# A helical minibinder for a Spiroplasma endonuclease-like protein

A tyrosine on a target loop marked this binding site, alongside a stretch of leucine-rich helical surface. The target was a PD-(D/E)XK endonuclease-like domain-containing protein from an unclassified Spiroplasma, and the binder was a two-helix, 63-residue miniprotein. All structures and binding effects described here came from computer prediction, not from experiments.

Target: MKLNEYYWSPTIELRKHKHQYINVESQIPYEIPSVTTLVSLLYPFPETKIDKDILRQAIDKGVCVHDRISEYIKYDTESKCKHVYYNIVDKTHQTEYSWLKSQLEQFIKINKITEYYSEVSMANDYYTGTFDLLYKDNDDLWHLVDFKTTTRFYKEKESLQLRLYEKLIIDNFEDVPSIESFTIYNTRHRTQYGFTKRELADSLMDFNKICEIKKIK

Starting binder: MSERERQISQIQLALRILMAIIKWLKKQAKKGKNAKELKKQVKIFQKDYKELSKILDKLEKEK

The predicted pose of the binder on its target:
């Protein structure tokens, strides 16, 4: 099934190999942190003695799944993993990709979703980020979807990440006044984790307003 | 959770996020490039932090 292609013309670009956000017009890098940097600072990975090569392989496998699904969503393209090892030796990423693709195809087809945004890079005054999938339902409500390949689910960490993306979207996308629901697909466990507005407590919508000098007075 | 407790929680989270941003910018400034501009940005965010902290103090004392 071919997904509809829709995207904003970006003013900010992510250079993935450096994990660096760039202003498209000026080509000057953004110095403020990304969402994932902030999440890592606030919820650091527990210090362990994990073999660094094993950890890197797990990260690279997750990137393969994520990049393949993103190219499928954007371009209706069946891409290969960019890491030769996973194309030839370890094809277990294929089942994770295939599961996620099947879930999204089924969901989009059943619900007749025609307006969506994938892998859009954004910035506000405080941070940058790139969300995975934002879609509009048939009731004109907006929903944010994030993809994970991790073995553990840390609700507080994932909640923060989703709240930071919500803030970026609302700050940058005039037609999105709020996000109605948040979903995490975990390809490792083949699960969906849904969050309502209430479960995420308060959104970060007031973050900029709270930090504005005039609101303090 | 009351509305007041919710507001306090929101401001506490915003302060944690803002402090993380300030610390990260200070680290980037030590790396050399754009140090003057980054230090200026740090001062702006430190002012925001102080102003938010005052709001939090007022909310916590309104009982």
């Amino acid at each position: 099934m071919k997904l509809n292609e829709y995207y904003w013309s970006p003013t900010i670009e992510l250079r993935k190999h450096k994990h660096q956000y760039i202003n498209v017009e000026s080509q000057i890098p953004y110095e403020i942190p990304s969402v994932t940097t902030l999440v890592s600072l606030l919820y650091p990975f527990p210090e362990t003695k994990i073999d660094k090569d094993i950890l890197r392989q797990a990260i690279d496998k997750g990137v393969c799944v994520h990049d393949r699904i993103s190219e499928y969503i954007k371009y209706d393209t069946e891409s290969k993993c960019k890491h030769v090892y996973y194309n030839i030796v370890d094809k277990t990423h294929q089942t994770e990709y295939s599961w996620l693709k099947s879930q999204l195809e089924q969901f989009i087809k059943i619900n007749k979703i025609t307006e969506y945004y994938s892998e859009v890079s954004m910035a506000n005054d405080y941070y940058t980020g790139t969300f995975d999938l934002l879609y509009k339902d048939n009731d004109d409500l907006w929903h944010l979807v994030d993809f994970k390949t991790t073995t553990r689910f840390y609700k507080e960490k994932e909640s923060l990440q989703l709240r930071l993306y919500e803030k970026l979207i609302i700050d940058n996308f005039e037609d999105v006044p709020s996000i109605e629901s948040f979903t995490i697909y975990n390809t490792r466990h083949r699960t969906q984790y849904g969050f309502t507005k209430r479960e995420l407590a308060d959104s970060l919508m007031d973050f900029n307003k709270i930090c504005e000098i005039k609101k303090i007075k | 959770m009351s509305e007041r407790e919710r507001q306090i929680s929101q401001i506490q989270l915003a302060l944690r996020i803002l402090m993380a941003i300030i610390k990260w910018l200070k680290k980037q400034a030590k790396k050399g490039k754009n140090a003057k501009e980054l230090k200026k940005q740090v001062k702006i965010f430190q002012k925001d932090y102080k102003e938010l902290s005052k709001i939090l103090d007022k909310l916590e004392k309104e009982k």

Each design added one substitution to the parent sequence, the best binder up to that point, and was compared with it.

## Q10E

Binder Q10, in the first helix, grazed target D206. With glutamate there, predicted binding was essentially unchanged, and the parent stayed. E10 lay against target M205 and formed a salt bridge with K209, but binder R16 lost its packing on target L42, perhaps cancelling the gain.

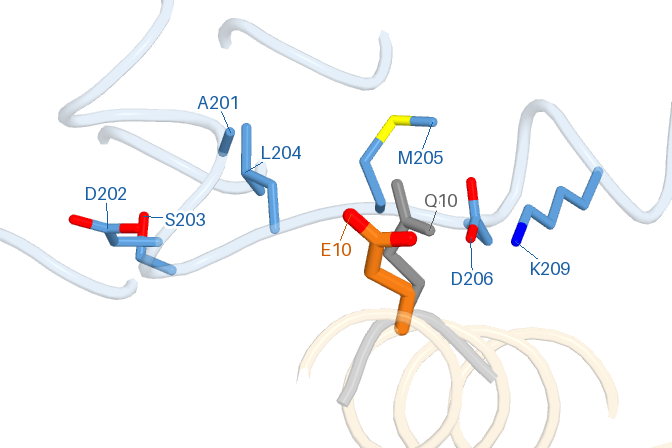
Q10E near target M205, D206 and K209, with the old side chain gray, the new one orange and target residues blue. The close-ups each come from a single predicted structure, whose polar contacts are dashed; the text follows the consensus of the predictions, so the two can differ.

## A14D

Binder A14, also in the first helix, made slight contact with target F207. The aspartate design was predicted to bind more tightly and became the parent sequence. D14 had no consistent target partner, so direct contacts did not explain the improvement.

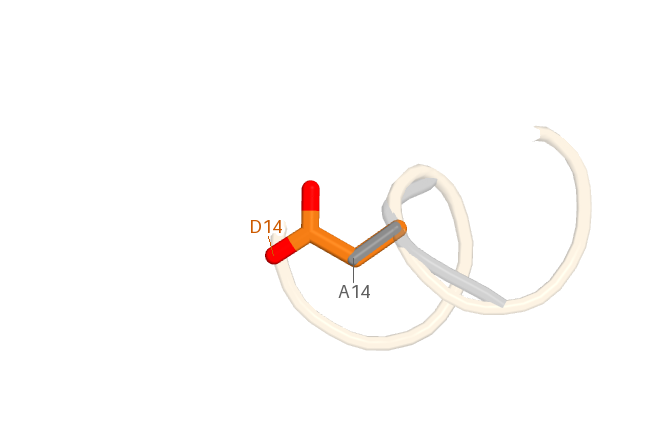
A14D, with the old binder overlaid on the new pose and no target residue near enough to draw.

## L38F

Binder L38, in the second helix, rested against target E31. Computed binding went down sharply with phenylalanine, so leucine stayed. F38 still met E31, but the distant salt bridge from binder R6 to target D202 disappeared. The bulkier ring may have disturbed how the helices sat.

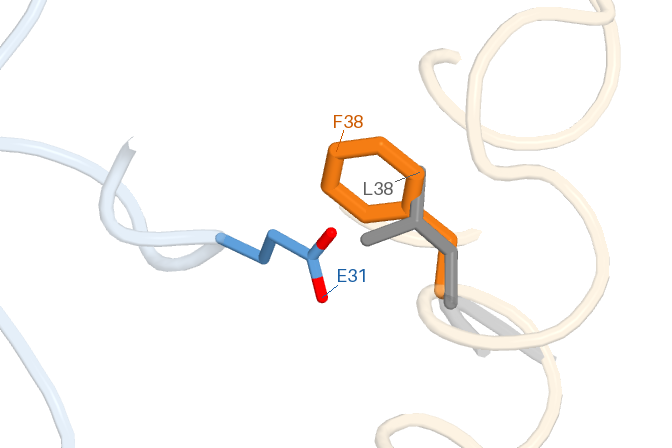
L38F beside target E31, with the old binder overlaid on the new pose.

## D48N

In the second helix, binder D48 hydrogen-bonded to the loop tyrosine, target Y126. The asparagine design was predicted to bind far more weakly and was dropped. N48 only brushed Y126, the binder shifted, and the R6 salt bridge was lost. A charged carboxylate probably accepted the tyrosine's hydrogen bond better than a neutral amide could.

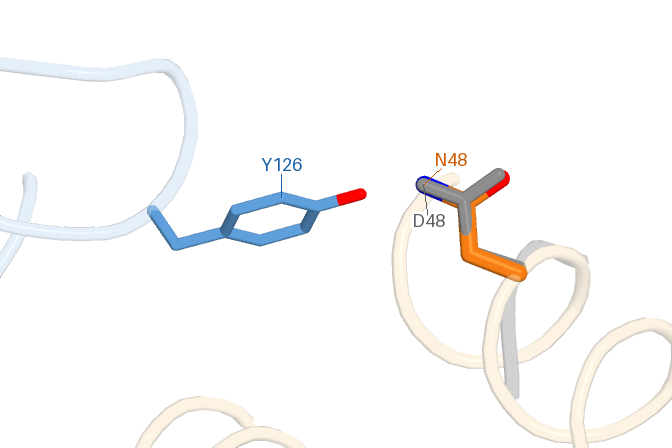
D48N beside target Y126.

## N34Q

Binder N34, in the loop between the helices, lightly touched target E31. Glutamine probably reduced predicted binding and was not kept. Q34 made the same faint contact, leaving no clear explanation.

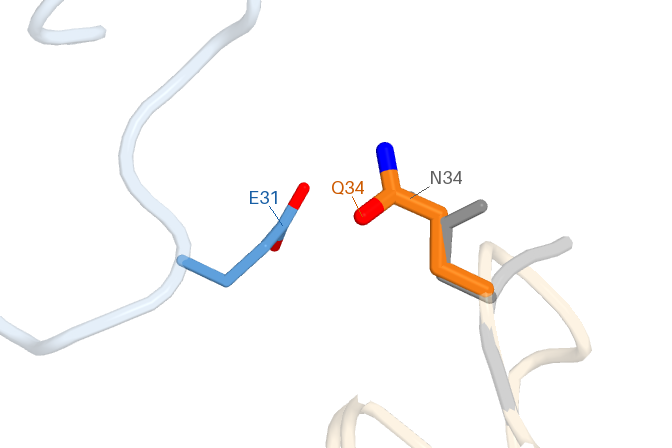
N34Q beside target E31.

## R16L

Binder R16, in the first helix, skimmed target L42 and C211. Leucine left computed binding about level, and the parent stood. L16 packed against target L42, F207 and I210, but the binder adopted a different pose, so this was more than a local gain of hydrophobic contact.

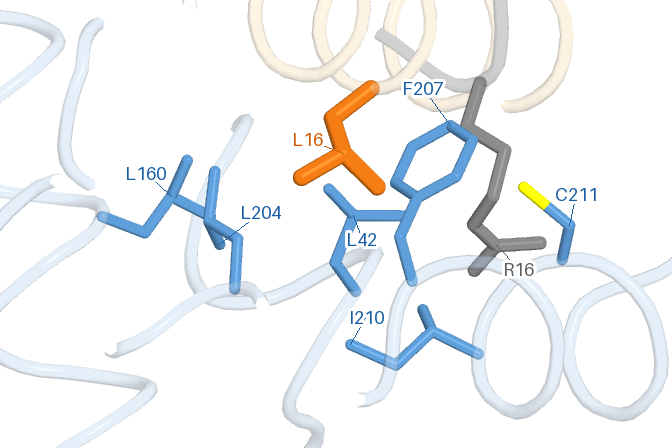
R16L among target L42, F207, I210 and C211.

## R16G

The same arginine, loosely touching target L42 and C211, was changed to glycine. Predicted binding was greatly reduced, and the design was discarded. G16 scarcely reached target F207 and N208. As the binder shifted, its I17 and M19 found new contacts, but its R6 lost target D202 and its I21 lost target L38. Glycine likely removed useful bulk and loosened the helix.

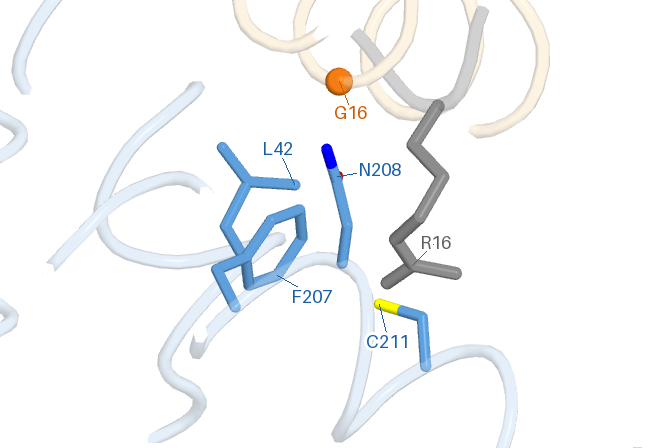
R16G near target L42, F207, N208 and C211.

## I21S

Binder I21, in the first helix, nestled against target P33, L38 and Y126. Serine made little difference to predicted binding and was not adopted. S21 retained only P33, and the R6 salt bridge vanished. A new hydrogen bond from binder R16 to the backbone of target I216 may have partly compensated.

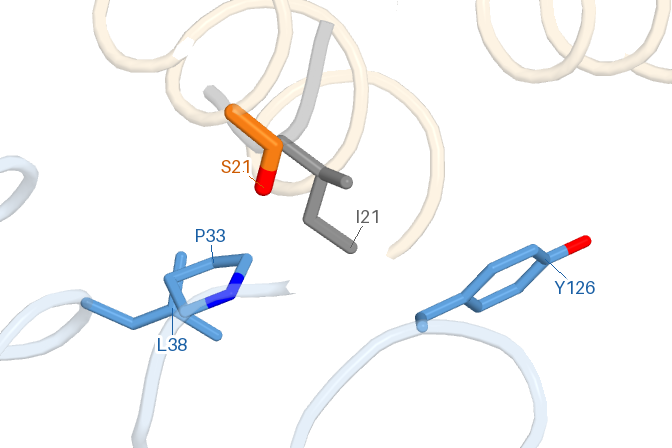
I21S beside target P33, L38 and Y126.

## I17M

Binder I17, in the first helix, made glancing contact with target L38, L42, L160 and L164. With methionine, computed binding probably went down, so isoleucine remained. M17 packed more fully against target L38 and L164, which did not account for a decline, although ordering a flexible side chain can carry a cost.

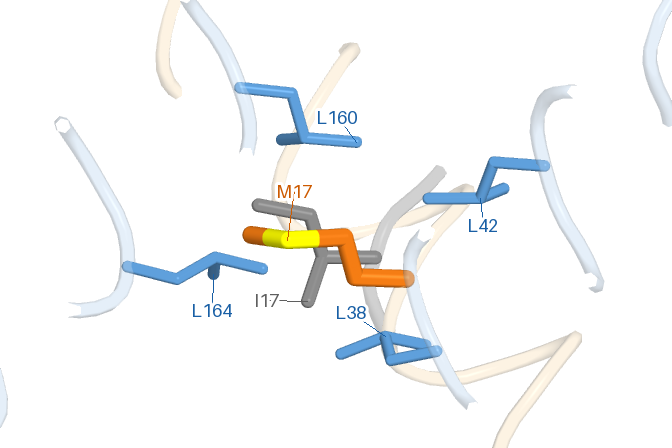
I17M among target L38, L42, L160 and L164.

## S9N

Early in the first helix, binder S9 lay against target M205 and made a backbone hydrogen bond with N208. Asparagine probably reduced predicted binding, and the parent was retained. N9 held no lasting target contact and the pose moved, suggesting a poor fit for the larger side chain.

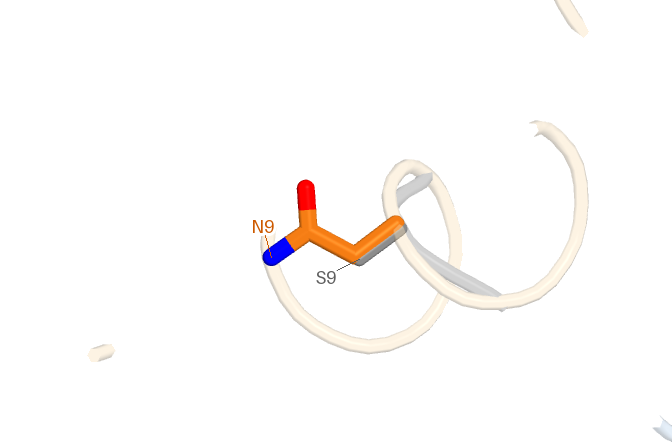
S9N, with the old binder overlaid on the new pose and no target residue within drawing range.

## S9T

Threonine next replaced the serine that contacted target M205 and N208. This design, too, was predicted to bind more weakly, with some doubt, and was set aside. T9 lost both contacts despite keeping a hydroxyl. Together, the two substitutions suggested that small size mattered here.

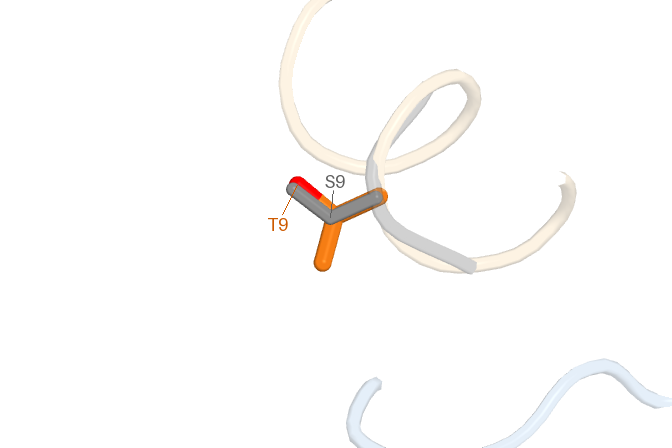
S9T, with the old binder overlaid on the new pose and no target residue close enough to show.

## A20L

Binder A20, in the first helix, sat against target L42. Computed binding went down with leucine, and alanine was kept. L20 reached target L38, L42 and L160, but in a different pose. The original arrangement probably had room only for a small side chain.

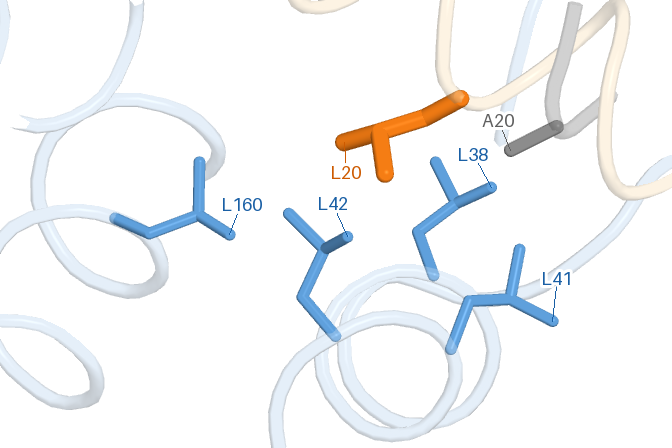
A20L near target L38, L41, L42 and L160.

## R16I

Isoleucine took the place of binder R16, with its light contacts to target L42 and C211. Predicted binding was roughly unchanged, so arginine remained. I16 leaned on target L160 and F207 in another pose. Across the three substitutions, position 16 seemed to need a substantial side chain more than a charge.

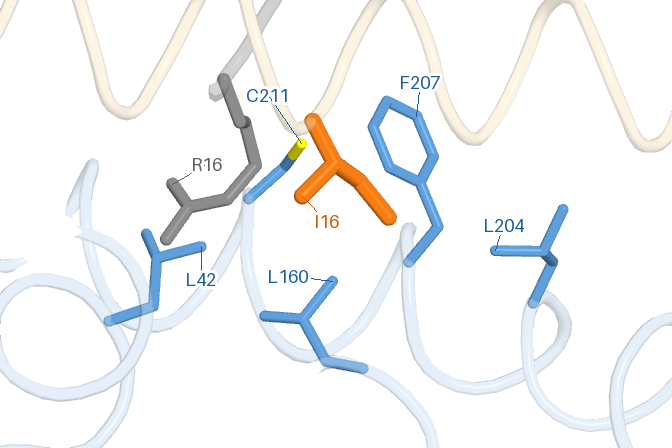
R16I near target L42, L160, F207 and C211.

## I44R

Binder I44, in the second helix, had no persistent target contact. Arginine improved predicted binding, and this design, which also carried A14D, became the parent sequence. R44 did not engage the target either. A helix-friendly, charged residue may have suited the binder's own surface, but the contacts offered no explanation.

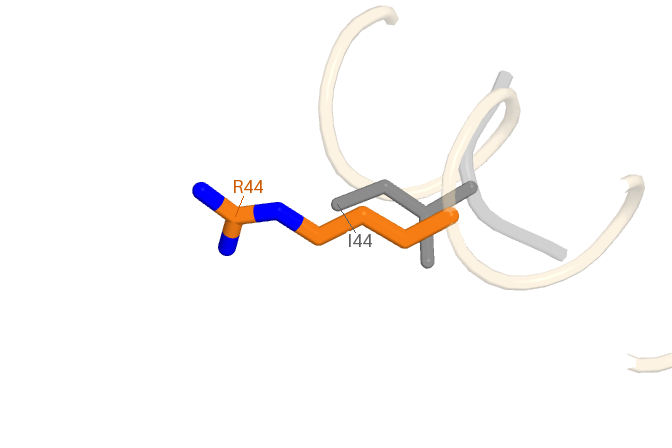
I44R, with no target residue near enough to draw.

## Q12E

Binder Q12, in the first helix, just reached target N208. With glutamate, computed binding stayed about the same, and the parent was kept. E12 sat near the like-charged target E212, and binder R16 lost its salt bridge to that residue, apparently at little cost.

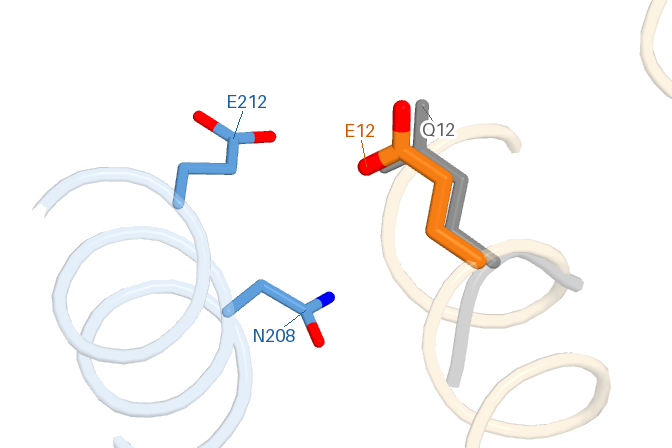
Q12E near target N208 and E212.

## The design with A14D and I44R

The best design carried A14D and I44R. It was predicted to bind much more tightly than the starting binder, with a confidently modelled interface, although neither new side chain held a contact with the target.

Best binder: MSERERQISQIQLDLRILMAIIKWLKKQAKKGKNAKELKKQVKRFQKDYKELSKILDKLEKEK

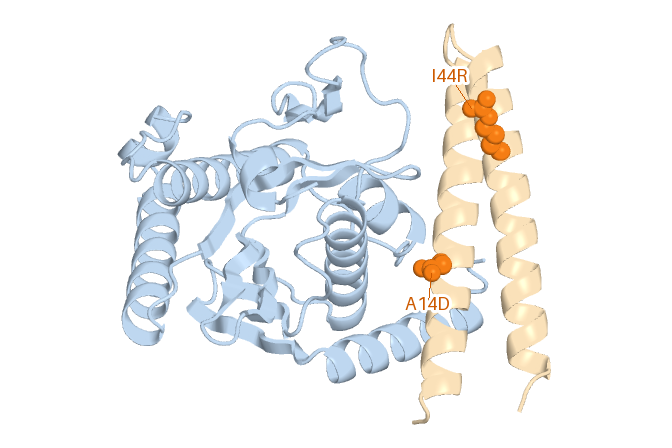
The whole complex, with the target pale blue, the binder pale orange and the substituted side chains as orange spheres.

## What the predictions favor

The modelled interface rested on a hydrophobic face of the first helix. Binder L13 met target L204 and F207, binder I17 met target L42, L160 and L164, and binder W24 covered target I32, P33, T37 and L41. Binder L18, I21 and F45 surrounded target Y126. Of these binder positions, only 17 and 21 were varied: isoleucine probably suited 17 better than methionine, while 21 tolerated serine.

The predictions favored aspartate at binder position 48 to hydrogen-bond with target Y126, small residues at 9 and 20, leucine over phenylalanine at 38, and probably asparagine over glutamine at 34. Position 16 accepted arginine or a sizeable aliphatic residue. The salt bridge from binder R6 to target D202 disappeared in all three large predicted declines, but also in neutral I21S, so it did not appear essential.

The clearest things to avoid were glycine at 16, a neutral amide at 48, and extra bulk at 20 or 38. Added hydrophobic contact did not by itself improve computed binding. Both predicted gains came from charged residues just outside the interface, aspartate at 14 and arginine at 44.